Q: The target is a bacterial protein of the enoyl-CoA hydratase/isomerase family. The site spans its N-terminal loop, the strand that follows and a nearby helical surface.

Target sequence: MAIKQWGLDRNMAFVIFEKDDNILRVSLNRKSVFNAVNTQVLKELASGIKEHGGDSNIKALMLFGQGGCFASGADIKELTGLDEEGIRKFHRLREKTFSLLEKFPSPTFAAIEKYALGTGLELALCCDFRIAGDNAQLGVPSSKLGIVESYEYITRLVKAVGPFQTKKLIMSGERIDADTAFKIGLIEEITPPDTLFERAESLLANIVNNSGIAMRLSKKAVEVCTKDPNLFYVSDTAGLMVSSLRAEDFKEGTKAFLEKRNAKFK

Starting minibinder, 85 residues: SEEEKEIIKAKNLVRYLIAKLSIETGDDDYDDGDDSFMKGLFSKKNIKIFIKLFEKIAKSGSKKDALKAQKEMLEIVKKQKEKLK

Structure prediction before any mutation:
Amino acid sequence: MAIKQWGLDRNMAFVIFEKDDNILRVSLNRKSVFNAVNTQVLKELASGIKEHGGDSNIKALMLFGQGGCFASGADIKELTGLDEEGIRKFHRLREKTFSLLEKFPSPTFAAIEKYALGTGLELALCCDFRIAGDNAQLGVPSSKLGIVESYEYITRLVKAVGPFQTKKLIMSGERIDADTAFKIGLIEEITPPDTLFERAESLLANIVNNSGIAMRLSKKAVEVCTKDPNLFYVSDTAGLMVSSLRAEDFKEGTKAFLEKRNAKFK
Amino acid sequence: SEEEKEIIKAKNLVRYLIAKLSIETGDDDYDDGDDSFMKGLFSKKNIKIFIKLFEKIAKSGSKKDALKAQKEMLEIVKKQKEKLK
């Protein structure tokens, strides 16, 4: 209608949210600066993730960049204009935003082409899964800029690639290619750039046929085991499993299996 | 579905304007709004008003009319904030 003819929303927003059936697609939209992450991007991202975080109809989230690039890092122009209080405020906003993405209830996918650098790489690390085009360049150029990354960023790197590869990335400041990123476990799959989004859509199409409740509870269980590997703070180690067995999706899933048909989950 | 897509596009733009307002004023309260603020702001009533204001901007082509419509949108945001305090 009139808004479509106006063409307003995609050209103005720095973060675009699009919901289609069970998939939330989230894209960075600052093409002219390779999707550099500034305060505006963080605020839009946090607000949109917060809005959609309670929607159980969303079974997967895909994060990507408009214009052939994922994200080139923090907006350096903005950072150089901040005093100490401003930097602390920016850090609190960044961590709040990234925590919201990390804790998104359903599976999250980052589709990476070209740059995923600095804060852009941290954003990708907040997703459950990362796939990349073979043109991807990943890195943490902080040492080349005289920047020390936050403990939150460093722990995300350590969890993904271990302390040795983390030291290499942050101390050298050098970019790595997609092959190296795959070898060290930073990404799970490499594609030609022109098929990246086709492959991402295929992964999304497969996962949305699964039980949303089972995926959400499984994601929660993995988080619990990561934070508490000895299960010191888990009083009922079967609790999430038992909850899933009592759920409507388990009844549908097993009925469909016995009837040799595809399950129809809510 | 086409109506839903238009609503989502309107929400993206409103989200952009709220973030811009928060930065320009230095007022983080717009960012730290609870779920009630965003739910109230994105009510069916408010979304229809936002869509009409976006249409007014698109039809006018005037920067003065666009700025006036933006001020009306910001006023709705401020009123919604006041309701929750």

How are swaps in the binder judged?

A: Structures and outcomes alike are computed, not measured, with each swap's effect inferred from a model's assessment of the interface. Every variant is built from and compared with the template, meaning the best design so far.

Q: In the binder's first helix, K11 forms a salt bridge with target E51. What does K11→N do?

A: It is predicted to impair binding severely, leaving no reliable placement for the binder. Asparagine is shorter and neutral, so losing the charge pair is the likely cause.

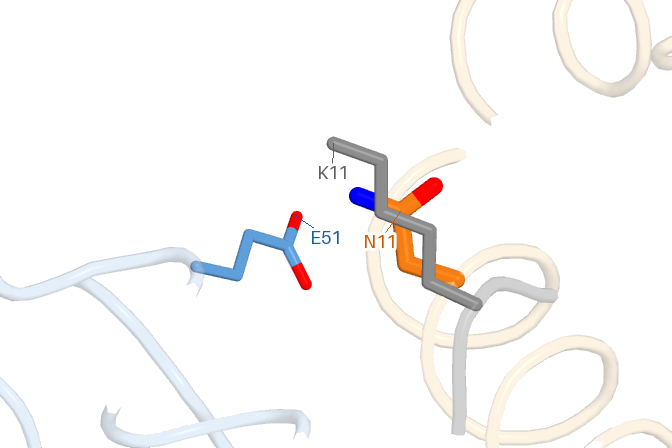
K11→N beside target E51, with the old side chain gray, the new one orange and the target blue. In every panel, a dashed line is a polar contact in that particular model; the text follows the consensus of the predictions, so the two can differ.

Q: What about R15→N with K20→H? In the same helix, R15 lies against target F17, S47 and G48 and pairs with E51, while K20 has a backbone hydrogen bond to target Q40.

A: Predicted binding is greatly impaired, and the docking becomes uncertain. Asparagine lacks arginine's reach and charge, a plausible cause, though the histidine may contribute.

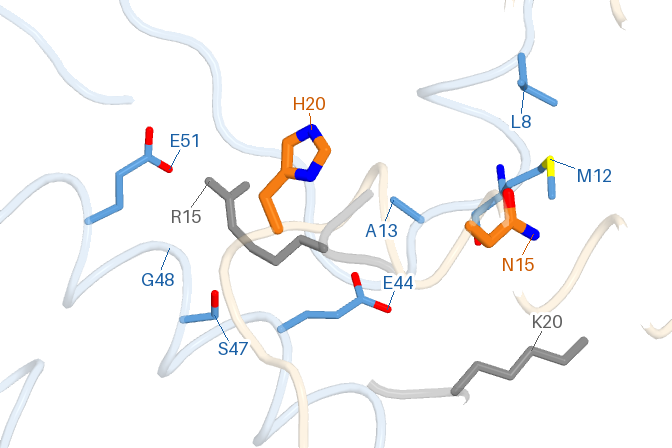
R15→N and K20→H laid onto the template's pose, near target residues including S47, G48 and E51.

Q: And K20→M, F42→Y and F54→V? Besides K20's bond to target Q40, F42 in helix 2 touches target E51, and F54 in helix 3 touches target L8.

A: Together they are predicted to impair binding. M20 keeps the backbone bond, but Y42 only grazes target E51 and V54 has no lasting contact. The binder shifts, and its L13 leaves target M12. Looser packing may explain the result.

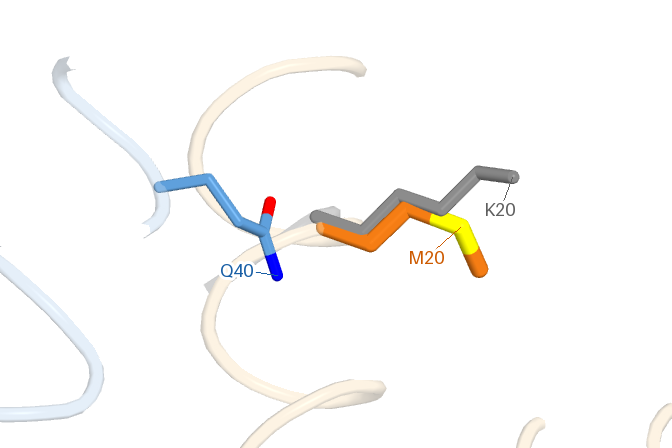
K20→M beside target Q40.

Q: Suppose K20→Q, again by target Q40, comes with M38→Y in helix 2, where methionine just brushes target S47?

A: This pair is predicted to improve binding and becomes the template. Q20 retains the backbone bond, while Y38 rests against target S47, K50 and E51. The binder repositions, giving up some helix 1 contacts as its D32 pairs with target K50. The broad ring probably covers the target helix better, although neither swap is tested alone.

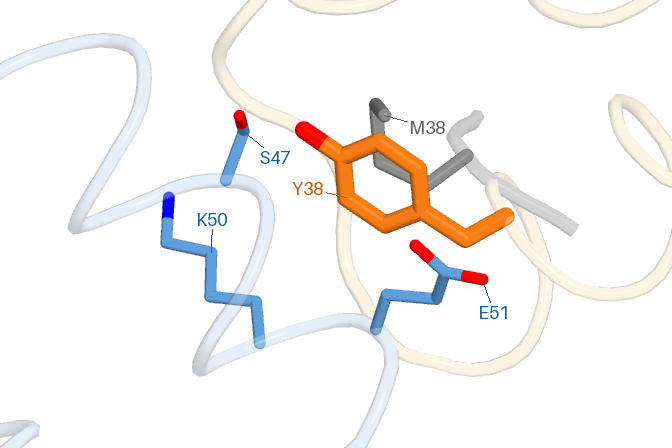
M38→Y with target S47, K50 and E51.

Q: L21 in helix 1 scarcely reaches target M1. What happens with L21→A?

A: Predicted binding is essentially unchanged, so the template stays. Alanine makes no consistent contact, and the leucine apparently adds little here.

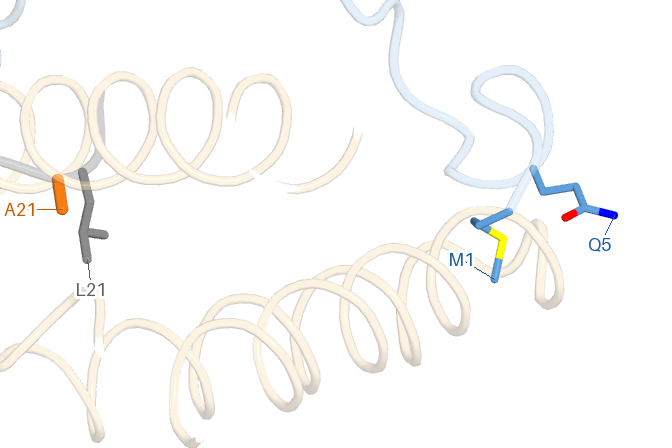
L21→A near target M1 and Q5.

Q: Loop residue D28 now forms a salt bridge with target K43, and L67 in helix 4 has no regular partner. How do D28→W and L67→Y fare?

A: They are predicted to impair binding. Yet W28 spreads over target T39, K43, K89, F90 and L93, and Y67 reaches target L8. The added contact may not repay the loss of a negative charge among lysines.

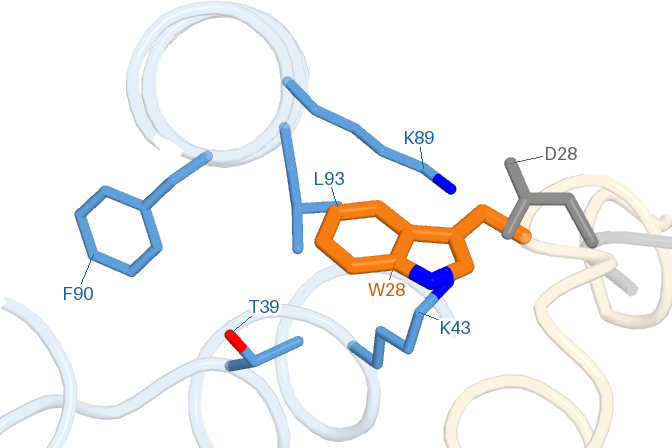
D28→W with target T39, K43, K89, F90 and L93.

Q: N12 in helix 1 sits against target I16 and hydrogen-bonds to the backbone of target F17. What comes of N12→Y?

A: The swap is predicted to impair binding sharply, and no dependable complex emerges. A small amide suits the exposed backbone of a strand, and a bulky ring probably cannot bond in the same space.

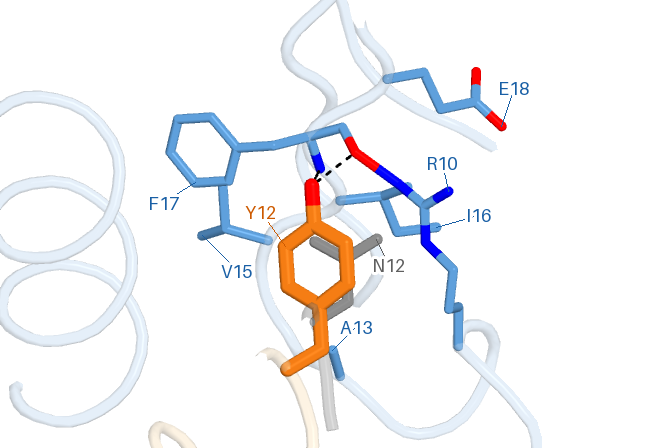
N12→Y by target strand residues V15, I16, F17 and E18.

Q: In helix 4, K63 touches target I3, Q70 skims target W6, and E72 has no stable contact. What about K63→E, Q70→E and E72→K?

A: They leave predicted binding about level and are not kept. E63 forms a salt bridge with target K4, E70 brushes the target's N-terminus, K72 stays free, and binder L17 meets target I3. A new charge pair may be worth little where water competes for it.

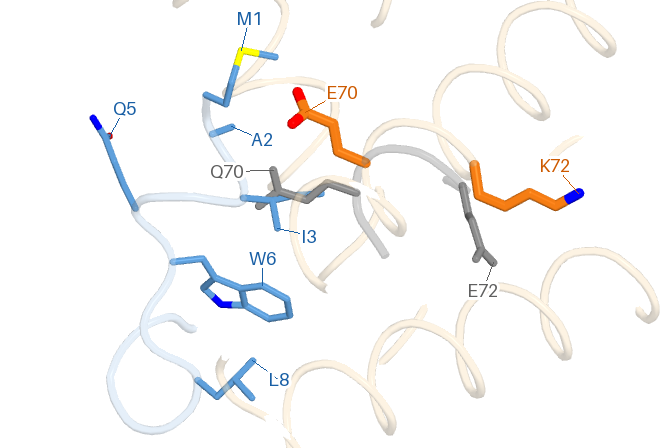
Q70→E and E72→K with target residues including M1, A2, I3 and W6.

Q: Y16 in helix 1 contacts target A13, F14, Q40 and E44, with a backbone hydrogen bond to that Q40. What does Y16→A do?

A: It is predicted to improve binding, and the template takes it on. A16 nestles against target W6 and A13. Binder L13 regains target M12, and binder Q20 trades its backbone bond for packing against target W6 and Q40. Removing the ring seems to let its neighbours settle closer.

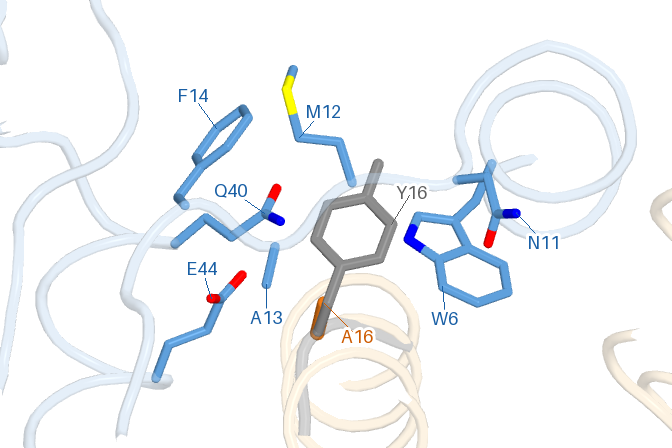
Y16→A amid target residues including W6, A13, F14, Q40 and E44.

Q: Along that helix, L13 now touches target W6, N11 and M12, and I23 touches target T39, Q40 and K43. How about L13→N with I23→L?

A: Binding is predicted to be impaired. N13 only skims the target's N-terminal loop, and L23 keeps target T39 and Q40 but loses K43. Either the polar amide or leucine's different branching could loosen the fit.

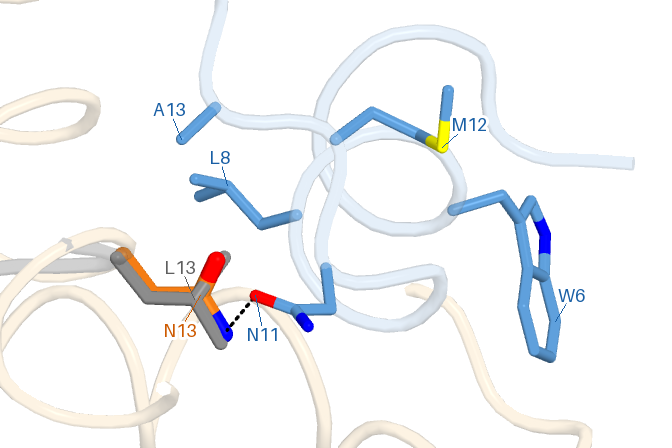
L13→N with target W6, L8, N11, M12 and A13.

Q: What of N12→K, Q20→E and Q70→L? N12 holds the target strand, Q20 hydrogen-bonds to target W6 and touches target Q40, and Q70 lies against target I3 and W6.

A: The set is predicted to impair binding heavily, with no trustworthy arrangement to inspect. Losing the N12 amide would fit the earlier tyrosine result, but both glutamines could matter too.

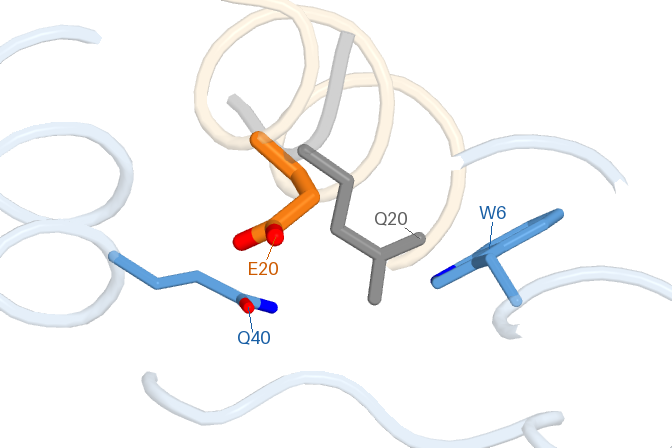
Q20→E laid onto the template's pose, beside target W6 and Q40.

Q: L17 in helix 1 rests on target W6, loop residue G26 grazes target K89, and Y38 covers target S47, K50 and E51. What follows from L17→M, G26→A and Y38→K?

A: Predicted binding is badly impaired, and the binder's position is unresolved. Lysine removes the ring and may repel target K50, though the other swaps cannot be cleared of blame.

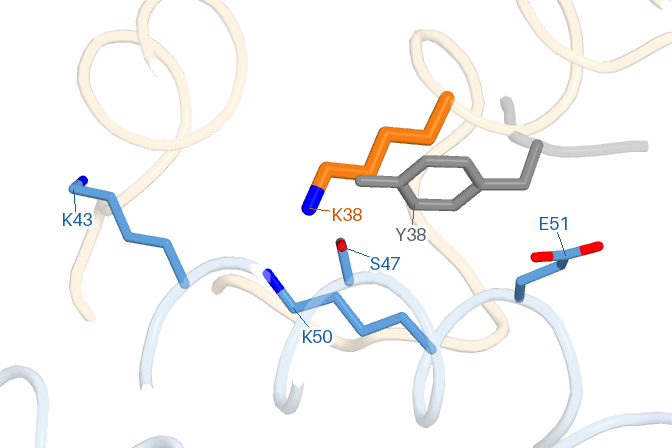
Y38→K laid onto the template's pose, with target K43, S47, K50 and E51.

Q: And L13→E, A19→T and L67→K? L13 sits on target W6, N11 and M12, A19 in helix 1 on target K43, and L67 now on target I3 and K4.

A: These are predicted to impair binding greatly. In a shifted complex, E13 hardly reaches the target loop, K67 disengages, and T19 contacts target Q40, K43 and E44. Binder S22 and I23 stop packing against target K43. Charging both leucine positions may cost nonpolar contact, while threonine may crowd the helix.

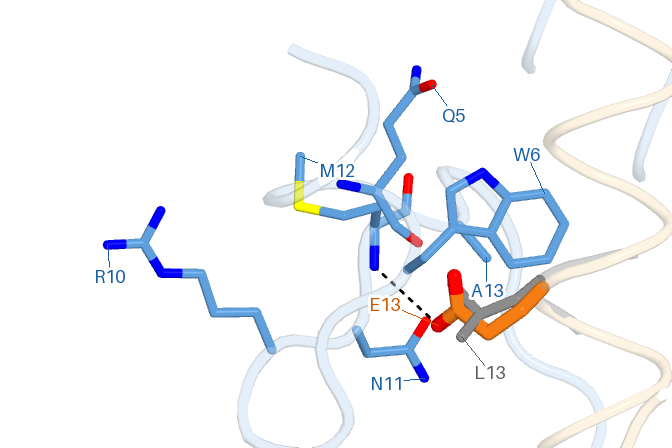
L13→E near target residues including W6, R10, N11 and M12.

Q: L21 now touches target I3. D35 in helix 2 brushes target K50, E51 and G54, and I57 in helix 3 brushes target G7 and L8. What do L21→Y, D35→A and I57→V give?

A: They are predicted to improve binding, and all enter the template. Y21 stays on target I3, while A35 and V57 remain marginal. Elsewhere, binder E24 reaches target I3, binder D31 meets target K43, and binder Y38 hydrogen-bonds to target S47. Other contacts vanish, including binder D28's bridge to target K43, so the contacts offer no clear explanation.

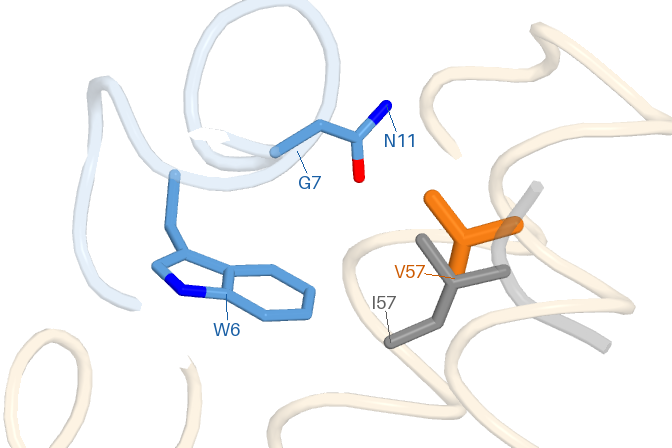
I57→V near target W6, G7 and N11.

Q: I23 still lies against target T39, Q40 and K43. What is the effect of I23→D?

A: Modelled binding is strongly impaired. D23 makes only glancing contact with target K43, the binder moves, and its Q20 loses the hydrogen bond to target W6. Despite the nearby lysine, this spot seems to need nonpolar bulk against the carbon portions of the target's side chains.

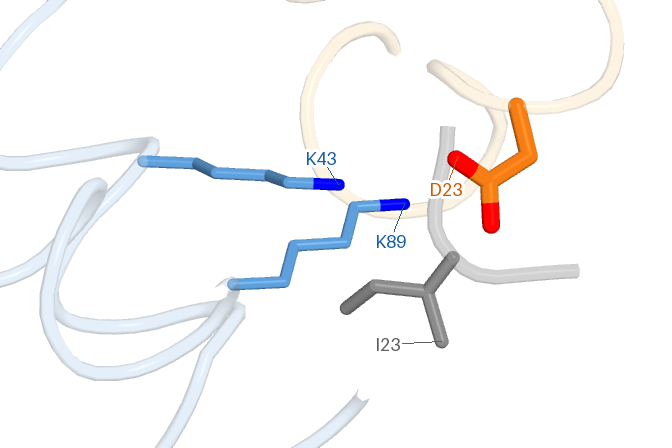
I23→D with target K43 and K89, the old binder laid onto the new pose.

Q: L13 contacts target N11 and M12, L17 target W6, and F42 target E51. How do L13→V, L17→E and F42→I turn out?

A: They are predicted to impair binding drastically, leaving no credible docking. A charge against the tryptophan ring is one suspect, and the smaller side chains at 13 and 42 may also fall short of their partners.

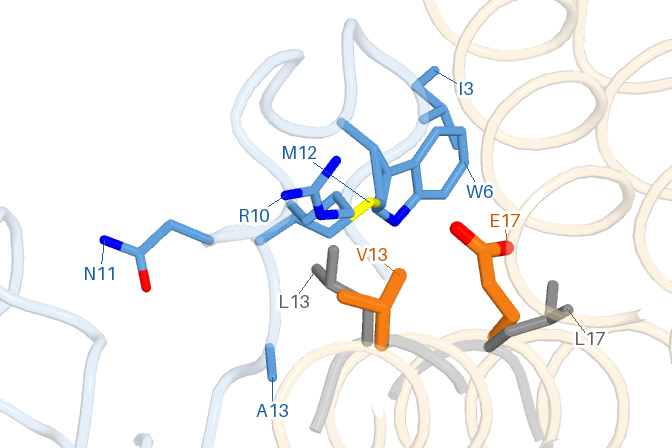
L13→V and L17→E with target residues including W6, N11 and M12.

Q: Which design comes out best overall?

A: It carries Y16→A, K20→Q, L21→Y, D35→A, M38→Y and I57→V. Its predicted binding is greatly improved over the start, and its interface is modelled with confidence.

Final sequence: SEEEKEIIKAKNLVRALIAQYSIETGDDDYDDGDASFYKGLFSKKNIKIFIKLFEKVAKSGSKKDALKAQKEMLEIVKKQKEKLK

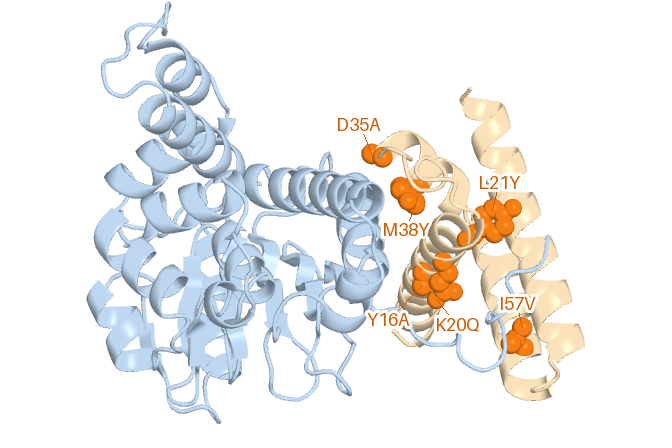
The final complex, with the target pale blue, the binder pale orange and side chains that differ from the start as orange spheres.

Q: So what does this target want from a binder?

A: The predictions favor an interface carried by helix 1. It offers a small amide, N12, to the backbone of target F17, and a long cation, R15, to target E51. Nonpolar L13 and L17 meet the target's N-terminal loop, with a small residue at 16, and Q20 bonds to target W6. Binder A19, S22, I23 and D31 surround target K43, while acidic D28 pairs with target K89. Aromatic Y38 and F42 cover the target helix around E51, and binder Y21 and Q70 lie against target I3.

Single swaps give the clearest support for asparagine at 12, alanine at 16 and isoleucine at 23. Lysine at 11 matters in the starting design, though it is not among the final contacts. The predictions disfavor large rings at 12 or 16 and aspartate at 23. Less certainly, since those swaps come in groups, they disfavor polar residues at 13, an acid at 17, lysine at 38, and removing the charge at 15 or 28.